Scientist: The target is a YCII-related domain-containing protein from Croceibacterium.

Target sequence: MTKNFVAMVERTEKWDRTKDAFEQEGFAEHAAYMGELERSGMIAMAGLLAESELILFVMRANDIEEVRKAFAADPMQQSGLARLIRLEEAHFRIGAPQRMGG

Starting minibinder: MEVPMSPRLEKAAKASRVDRLFLRPGGILELRGPDGHVRLGQVTASLSMSPEEIDAAVLDYFRNAV

The predicted pose of the binder on its target:
Amino acid sequence: MTKNFVAMVERTEKWDRTKDAFEQEGFAEHAAYMGELERSGMIAMAGLLAESELILFVMRANDIEEVRKAFAADPMQQSGLARLIRLEEAHFRIGAPQRMGG
Amino acid sequence: MEVPMSPRLEKAAKASRVDRLFLRPGGILELRGPDGHVRLGQVTASLSMSPEEIDAAVLDYFRNAV
Repeated sequence: MTKNFVAMVERTEKWDRTKDAFEQEGFAEHAAYMGELERSGMIAMAGLLAESELILFVMRANDIEEVRKAFAADPMQQSGLARLIRLEEAHFRIGAPQRMGG
Repeated sequence: MEVPMSPRLEKAAKASRVDRLFLRPGGILELRGPDGHVRLGQVTASLSMSPEEIDAAVLDYFRNAV
């Protein structure tokens, strides 16, 4: 049974604040990986929070460990540029996420 | 409407394997790659904006990559 999860990712001290996201080391590999998660529907929604610059994800998966493993495999988390700092199951009452491509 | 790319926007799109960009009503951004694969994103832009304003809004999409 597919469940919804909310995740928060932060950019670490290794993130080069003098460069845009697409200029960071390993961006191409990260973008390709995240694109596969998007294509499969595992990422339902994602975006950057404007003030904190934390990255919010709404994920769809069968269990929380599947989501945790997906973030651990992100090339930017493997290199230490980004870090998952919160992950929990969510029960949306209003605006429930759809499968991507909607 | 195809979005003409400034040099900076072209750099951002190339890094993301995007060859062509199209803006649709409602701020829908269509991203086309070299193999014909199409992705959809969202920007705060309208078809009535100047080319410079559209370029800035679309560049912002790439700057906020997740």

Colleague: All structures and outcomes here are computed predictions, untested by experiment.

Scientist: Is Val38→Thr something I'd regret ordering, binding-wise?

Colleague: Probably; predicted binding gets worse. Binder Val38, in the third strand, has no steady target contact, yet with threonine the binder has no reliable placement. Contacts don't explain that, though a more polar side chain might unsettle the fold. The starting design remains the parent, the one we keep editing.

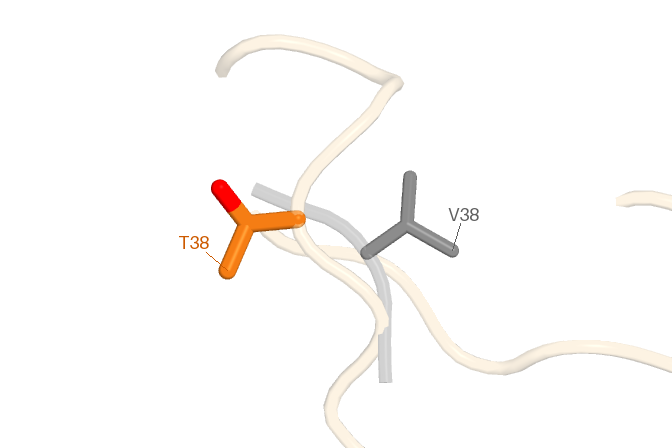
Val38→Thr, with no target residue near enough to draw; close-ups show old side chains gray, new ones orange and target residues blue. Here and below, any dashes link polar atoms that lie close in one sampled model; some don't hold up in repeat predictions, and the text doesn't count them.

Scientist: Does the Ala12→Tyr variant outperform the parent at binding?

Colleague: No, it is predicted to underperform. Binder Ala12, in the first helix, rests against target Phe22, and with tyrosine the complex becomes uncertain. Perhaps there is room for a methyl group but not a ring. Alanine stays.

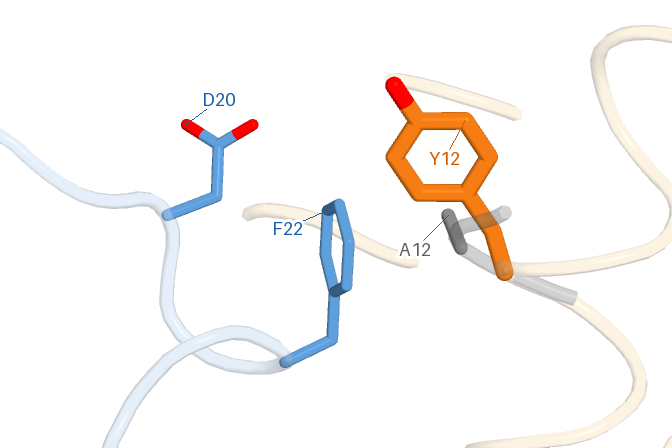
Ala12→Tyr, with target Asp20 and Phe22.

Scientist: Is Gly33→Phe likely to make the binder stickier toward the target?

Colleague: Yes, far stickier in the prediction, so this becomes the parent. Binder Gly33, in the second strand, has no steady contact, and phenylalanine only grazes target Arg39. But binder Asp35 gains a salt bridge to that arginine, and binder His37 now touches and hydrogen-bonds to target Glu38. Replacing flexible glycine may settle this region against the target's helix.

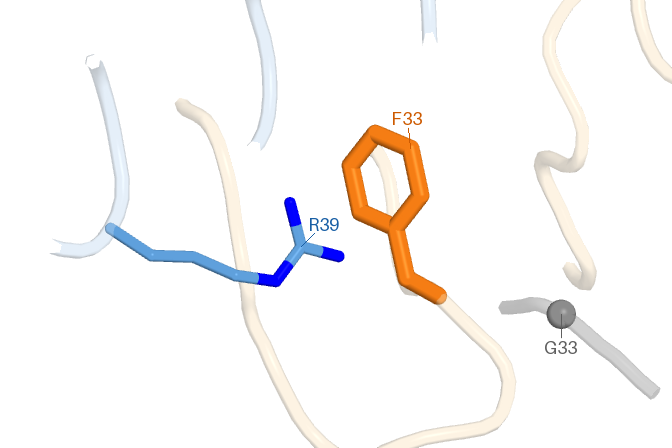
Gly33→Phe, with target Arg39.

Scientist: Would the Ala65→Ser variant outcompete the parent for the target?

Colleague: Plausibly not; they look evenly matched in the model. Binder Ala65, in the tail, lies against target Phe27, and so does serine. The small side chain seems to fit, with no evident benefit from its hydroxyl. The parent stands.

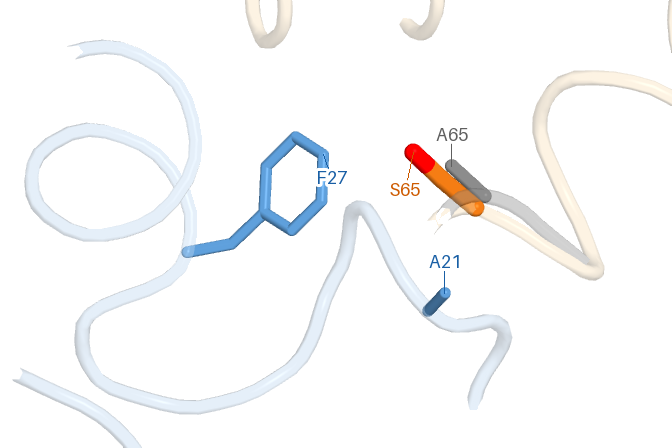
Ala65→Ser, with target Ala21 and Phe27.

Scientist: Would I regret ordering Arg63→Met?

Colleague: Probably; modelled binding weakens, so it's dropped. Binder Arg63, in the second helix, forms a salt bridge with target Asp20 and a backbone hydrogen bond with target Ala21. Methionine still touches Asp20 but loses those bonds, while binder Arg8 lets go of target Phe22 and Glu23. New backbone bonds from binder residues 63 and 65 to target Arg11 apparently don't compensate for a nonpolar group beside a carboxylate.

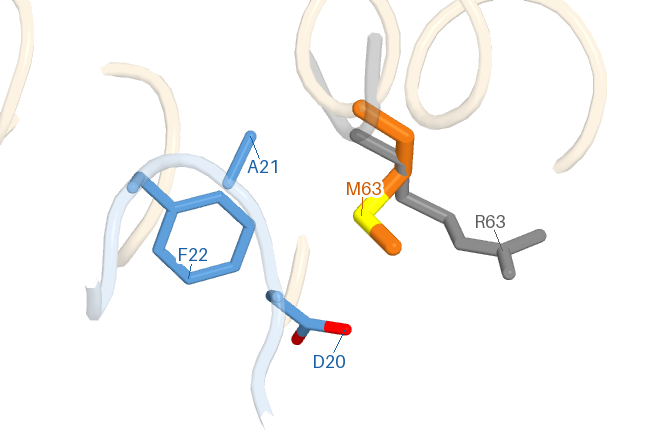
Arg63→Met, with target Asp20, Ala21 and Phe22.

Scientist: Does combining Phe62→Leu, Arg63→Glu and Val66→Ile outperform the parent?

Colleague: No, it underperforms badly in the prediction and is discarded. Binder Phe62 leans on target Phe22, a contact leucine loses, as do binder Arg8 and Leu59. Glu63 puts negative charge near target Asp20. At the binder's tip, isoleucine touches target Ala46, Ile55 and Phe57 but lacks valine's backbone bond to target His30. Repulsion and lost packing are plausible causes, though no edit can be blamed alone.

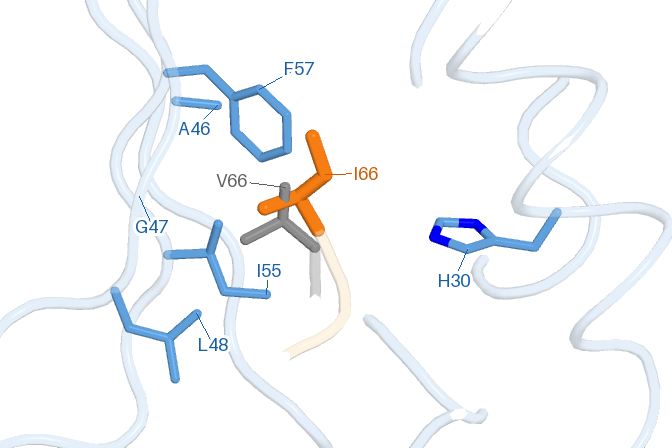
Val66→Ile, with target His30, Ala46, Gly47, Leu48, Ile55 and Phe57.

Scientist: Is Arg63→Gln likely to make it stickier?

Colleague: No, predicted binding is about unchanged, and arginine stays. Glutamine trades the salt bridge for a hydrogen bond to target Asp20, and bonds to target Ala21's backbone and Arg11. Binder Arg8 loses the same contacts as with methionine, so the difference may be that Asp20 keeps a polar partner. Positive charge appears optional here.

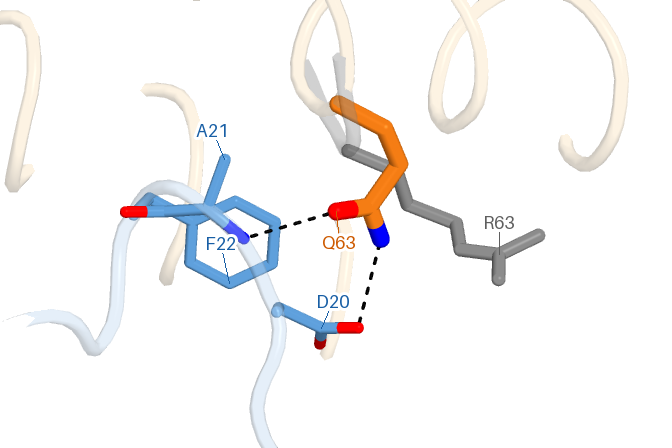
Arg63→Gln, with target Asp20, Ala21 and Phe22.

Scientist: Would Phe33→Met outcompete the parent?

Colleague: No, it is expected to lose, so we keep phenylalanine. Both side chains merely brush target Arg39, which leaves the difference unexplained by contacts. A rigid ring might support this part of the binder better than a flexible chain.

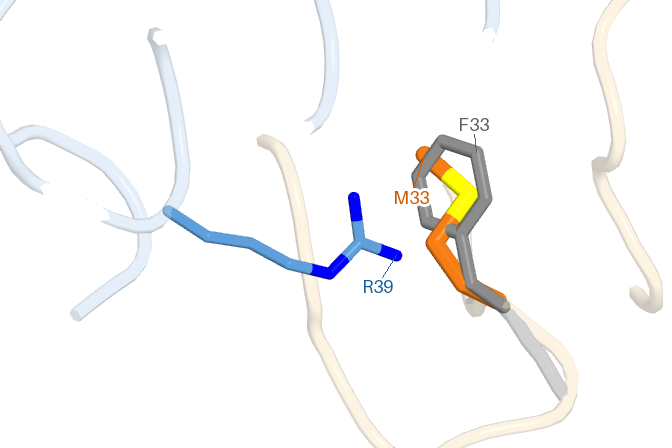
Phe33→Met, with target Arg39.

Scientist: Are Phe33→Tyr, Phe62→His and Arg63→Tyr together an order I'd regret?

Colleague: Very probably; computed binding gets much worse. Binder Tyr33 no longer reaches target Arg39, and binder Asp35 loses its salt bridge there. His62 comes away from target Phe22, and Tyr63 only skims target Arg11 and Ala21, giving up Asp20. Both patches suffer, but the edits' shares can't be separated. None is kept.

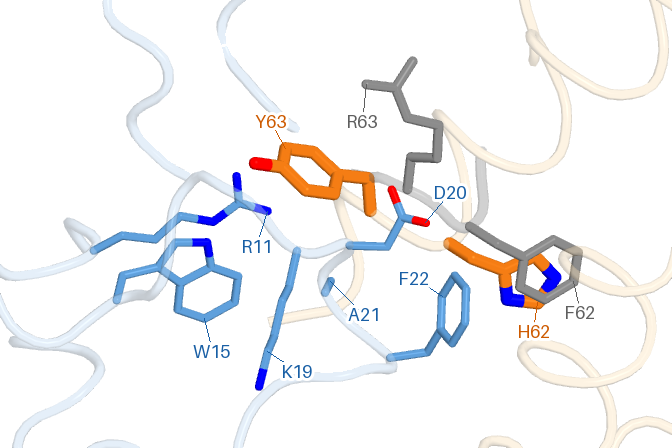
Arg63→Tyr and Phe62→His, with target Arg11, Trp15, Lys19, Asp20, Ala21 and Phe22.

Scientist: Does Val66→Tyr outperform the parent?

Colleague: No, they perform alike in the model, and valine stays. Tyrosine keeps the backbone bond to target His30 and the contact with target Ile55, exchanging target Gly47 for Met34, while binder Ala65 slips off target Phe27. This nonpolar patch seems to accept a larger residue without rewarding it.

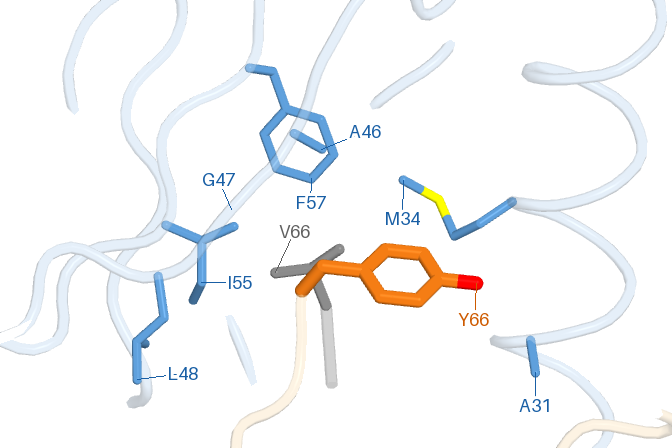
Val66→Tyr, with target Ala31, Met34, Ala46, Gly47, Leu48, Ile55 and Phe57.

Scientist: Is Lys11→Tyr likely to add stickiness?

Colleague: No, the prediction is much the same, so the parent stands. Binder Lys11, in the first helix, touches target Phe22 and pairs with target Glu23. Tyrosine keeps only the Phe22 contact, and binder Ala65 again leaves target Phe27. That salt bridge looks dispensable.

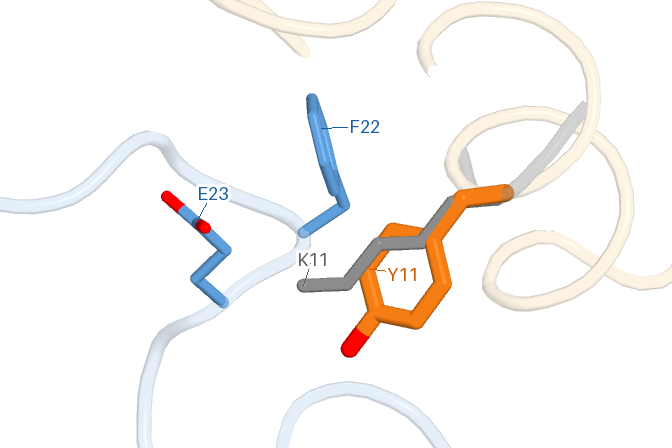
Lys11→Tyr, with target Phe22 and Glu23.

Scientist: Would a variant with Asp35→Trp, Asn64→Glu and Ala65→Tyr outcompete the parent?

Colleague: No, it is predicted to lose heavily and is set aside. In the parent, binder Asp35 pairs with target Arg39, Asn64 lies against target Leu48, and Ala65 against target Phe27. The variant can't be placed with confidence. Removing a charge pair, adding charge beside leucine or crowding the tail could each contribute.

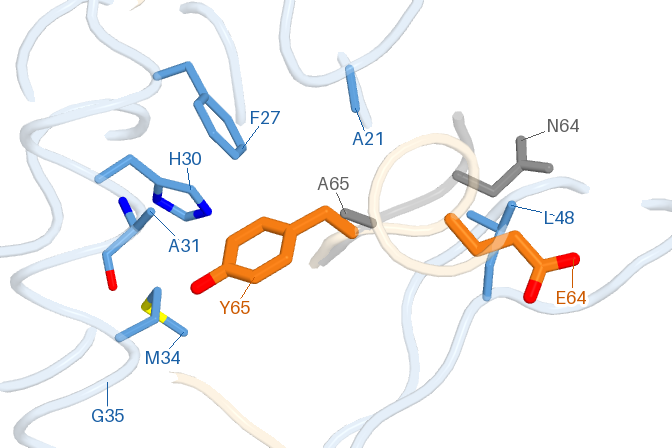
Ala65→Tyr and Asn64→Glu, with target Ala21, Phe27, His30, Ala31, Met34, Gly35 and Leu48.

Scientist: Is His37→Asp something I'd regret ordering?

Colleague: Probably; predicted binding falls sharply, so histidine stays. Binder His37, in the third strand, lies against target Glu38 and Arg39 and hydrogen-bonds to Glu38. Aspartate gains a salt bridge to that arginine but loses the ring's contacts, and binder Asp35 loses its own bridge. The new charge pair seems merely to replace an old one, while bringing an acid toward Glu38.

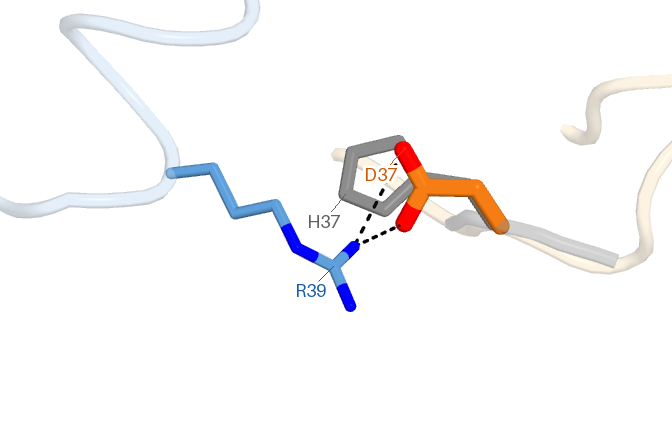
His37→Asp, with target Arg39 and the old binder laid onto the new pose.

Scientist: Does Val66→Ile by itself outperform the parent?

Colleague: No, their computed binding is similar, and we keep valine. Isoleucine holds the backbone bond to target His30 and touches target Ala46 instead of Gly47 and Ile55. This suggests the earlier combination suffered mainly from its edits at binder positions 62 and 63.

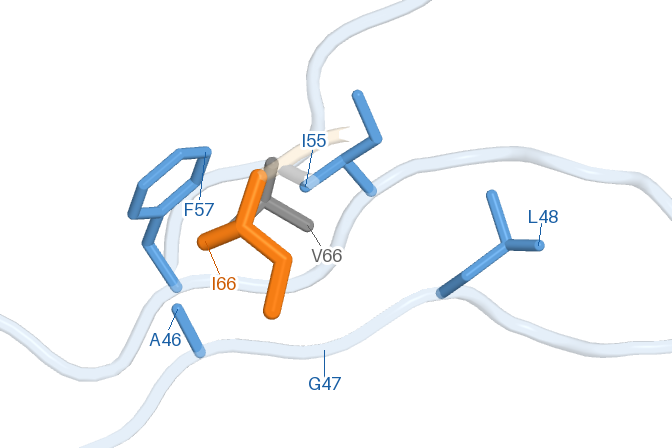
Val66→Ile, with target Ala46, Gly47, Leu48, Ile55 and Phe57.

Scientist: Is the binder's Arg39→Lys likely to make it stickier?

Colleague: No, far less sticky in the model, so it's rejected. Both residues touch target Glu38 and form a salt bridge with it. With lysine, however, binder His37 loses its hold on Glu38, and binder Arg63 its backbone bond to target Ala21. Arginine's broad, flat end may organize the neighboring contacts in a way charge alone can't.

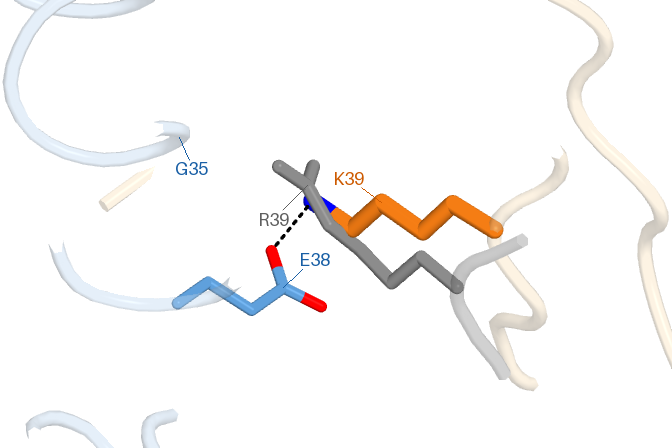
Binder Arg39→Lys, with target Gly35 and Glu38.

Scientist: Would Arg8→Glu, Phe33→Tyr and Phe62→Tyr together outcompete the parent?

Colleague: No, they are expected to lose by a wide margin and aren't kept. Binder Arg8, in the first helix, pairs with target Asp20 and Glu23, so glutamate could be repelled. The tyrosines add hydroxyls to rings near target Arg39 and Phe22. With no dependable structure for the complex, the cause stays open.

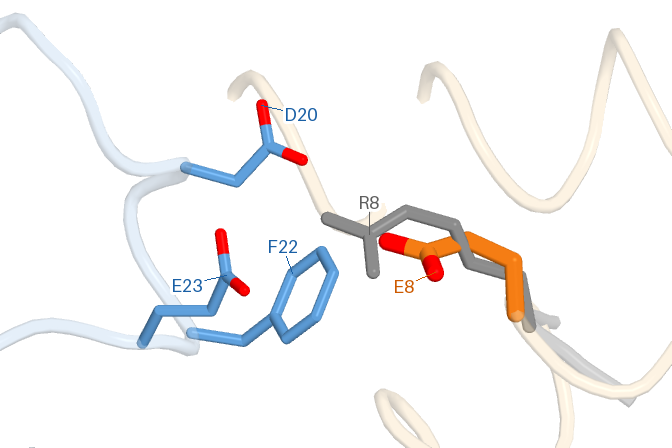
Arg8→Glu, with target Asp20, Phe22 and Glu23.

Scientist: Would I regret ordering Met5→Arg, Gly27→Asn and His37→Tyr together?

Colleague: Probably; modelled binding gets worse, and the parent stands. Binder positions 5, in a loop, and 27, in the second strand, have no steady target contact before or after. Tyr37 reproduces histidine's contacts with target Glu38 and Arg39. The interface offers no clear explanation.

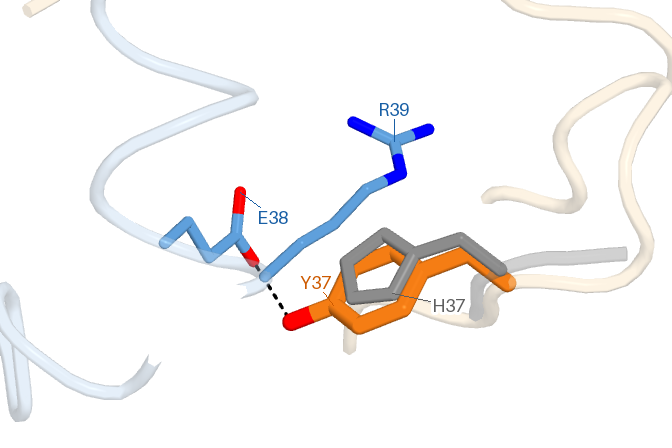
His37→Tyr, with target Glu38 and Arg39.

Scientist: Does the variant with Ala15→Pro, His37→Tyr and Leu40→Arg outperform the parent?

Colleague: Yes, it is predicted to outperform, and becomes the parent. In the binder's first helix, proline keeps alanine's contact with target Phe27 and adds target Ala28. Tyr37 again preserves histidine's contacts, while position 40, in the third strand, has no steady contact either way. Binder Arg8 loses target Asp20, Phe22 and Glu23, so its contacts appear expendable. Proline's wider nonpolar contact may help, but no edit earns the credit alone.

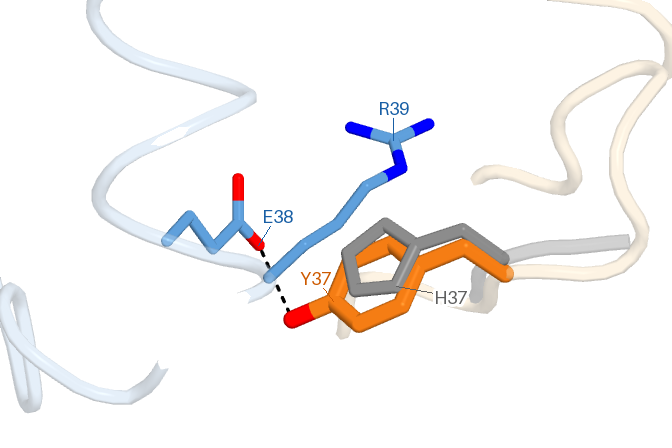
His37→Tyr, with target Glu38 and Arg39.

Scientist: Which design is best overall?

Colleague: That one, carrying Ala15→Pro, Gly33→Phe, His37→Tyr and Leu40→Arg. It has a confidently modelled interface and far better predicted binding than the start.

Final sequence: MEVPMSPRLEKAAKPSRVDRLFLRPGGILELRFPDGYVRRGQVTASLSMSPEEIDAAVLDYFRNAV

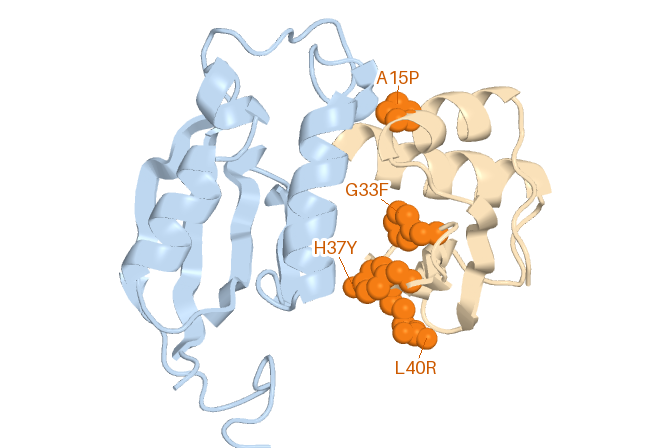
The final complex, with the target pale blue, the binder pale orange and side chains that differ from the start as orange spheres.

Scientist: So what does this target want from a binder?

Colleague: Around target Glu38 and Arg39, the predictions favor binder Asp35, arginine at 39, and a hydrogen-bonding ring such as histidine or tyrosine at 37, with phenylalanine nearby at 33. Target Phe22 and Phe27 suit compact binder residues: alanine at 12, alanine or proline at 15, and alanine or serine at 65. Target Asp20 favors arginine or glutamine at binder position 63. Binder Asn64 meets target Leu48, and position 66 takes valine, isoleucine or tyrosine against the nonpolar strands, its backbone bonded to target His30.

In the binder, the predictions argue against tyrosine at 12, methionine at 33 or 63, aspartate at 37, threonine at 38 and lysine at 39. Acids facing target Asp20 and replacements for binder Phe62 also look risky, though that evidence comes only from combined edits.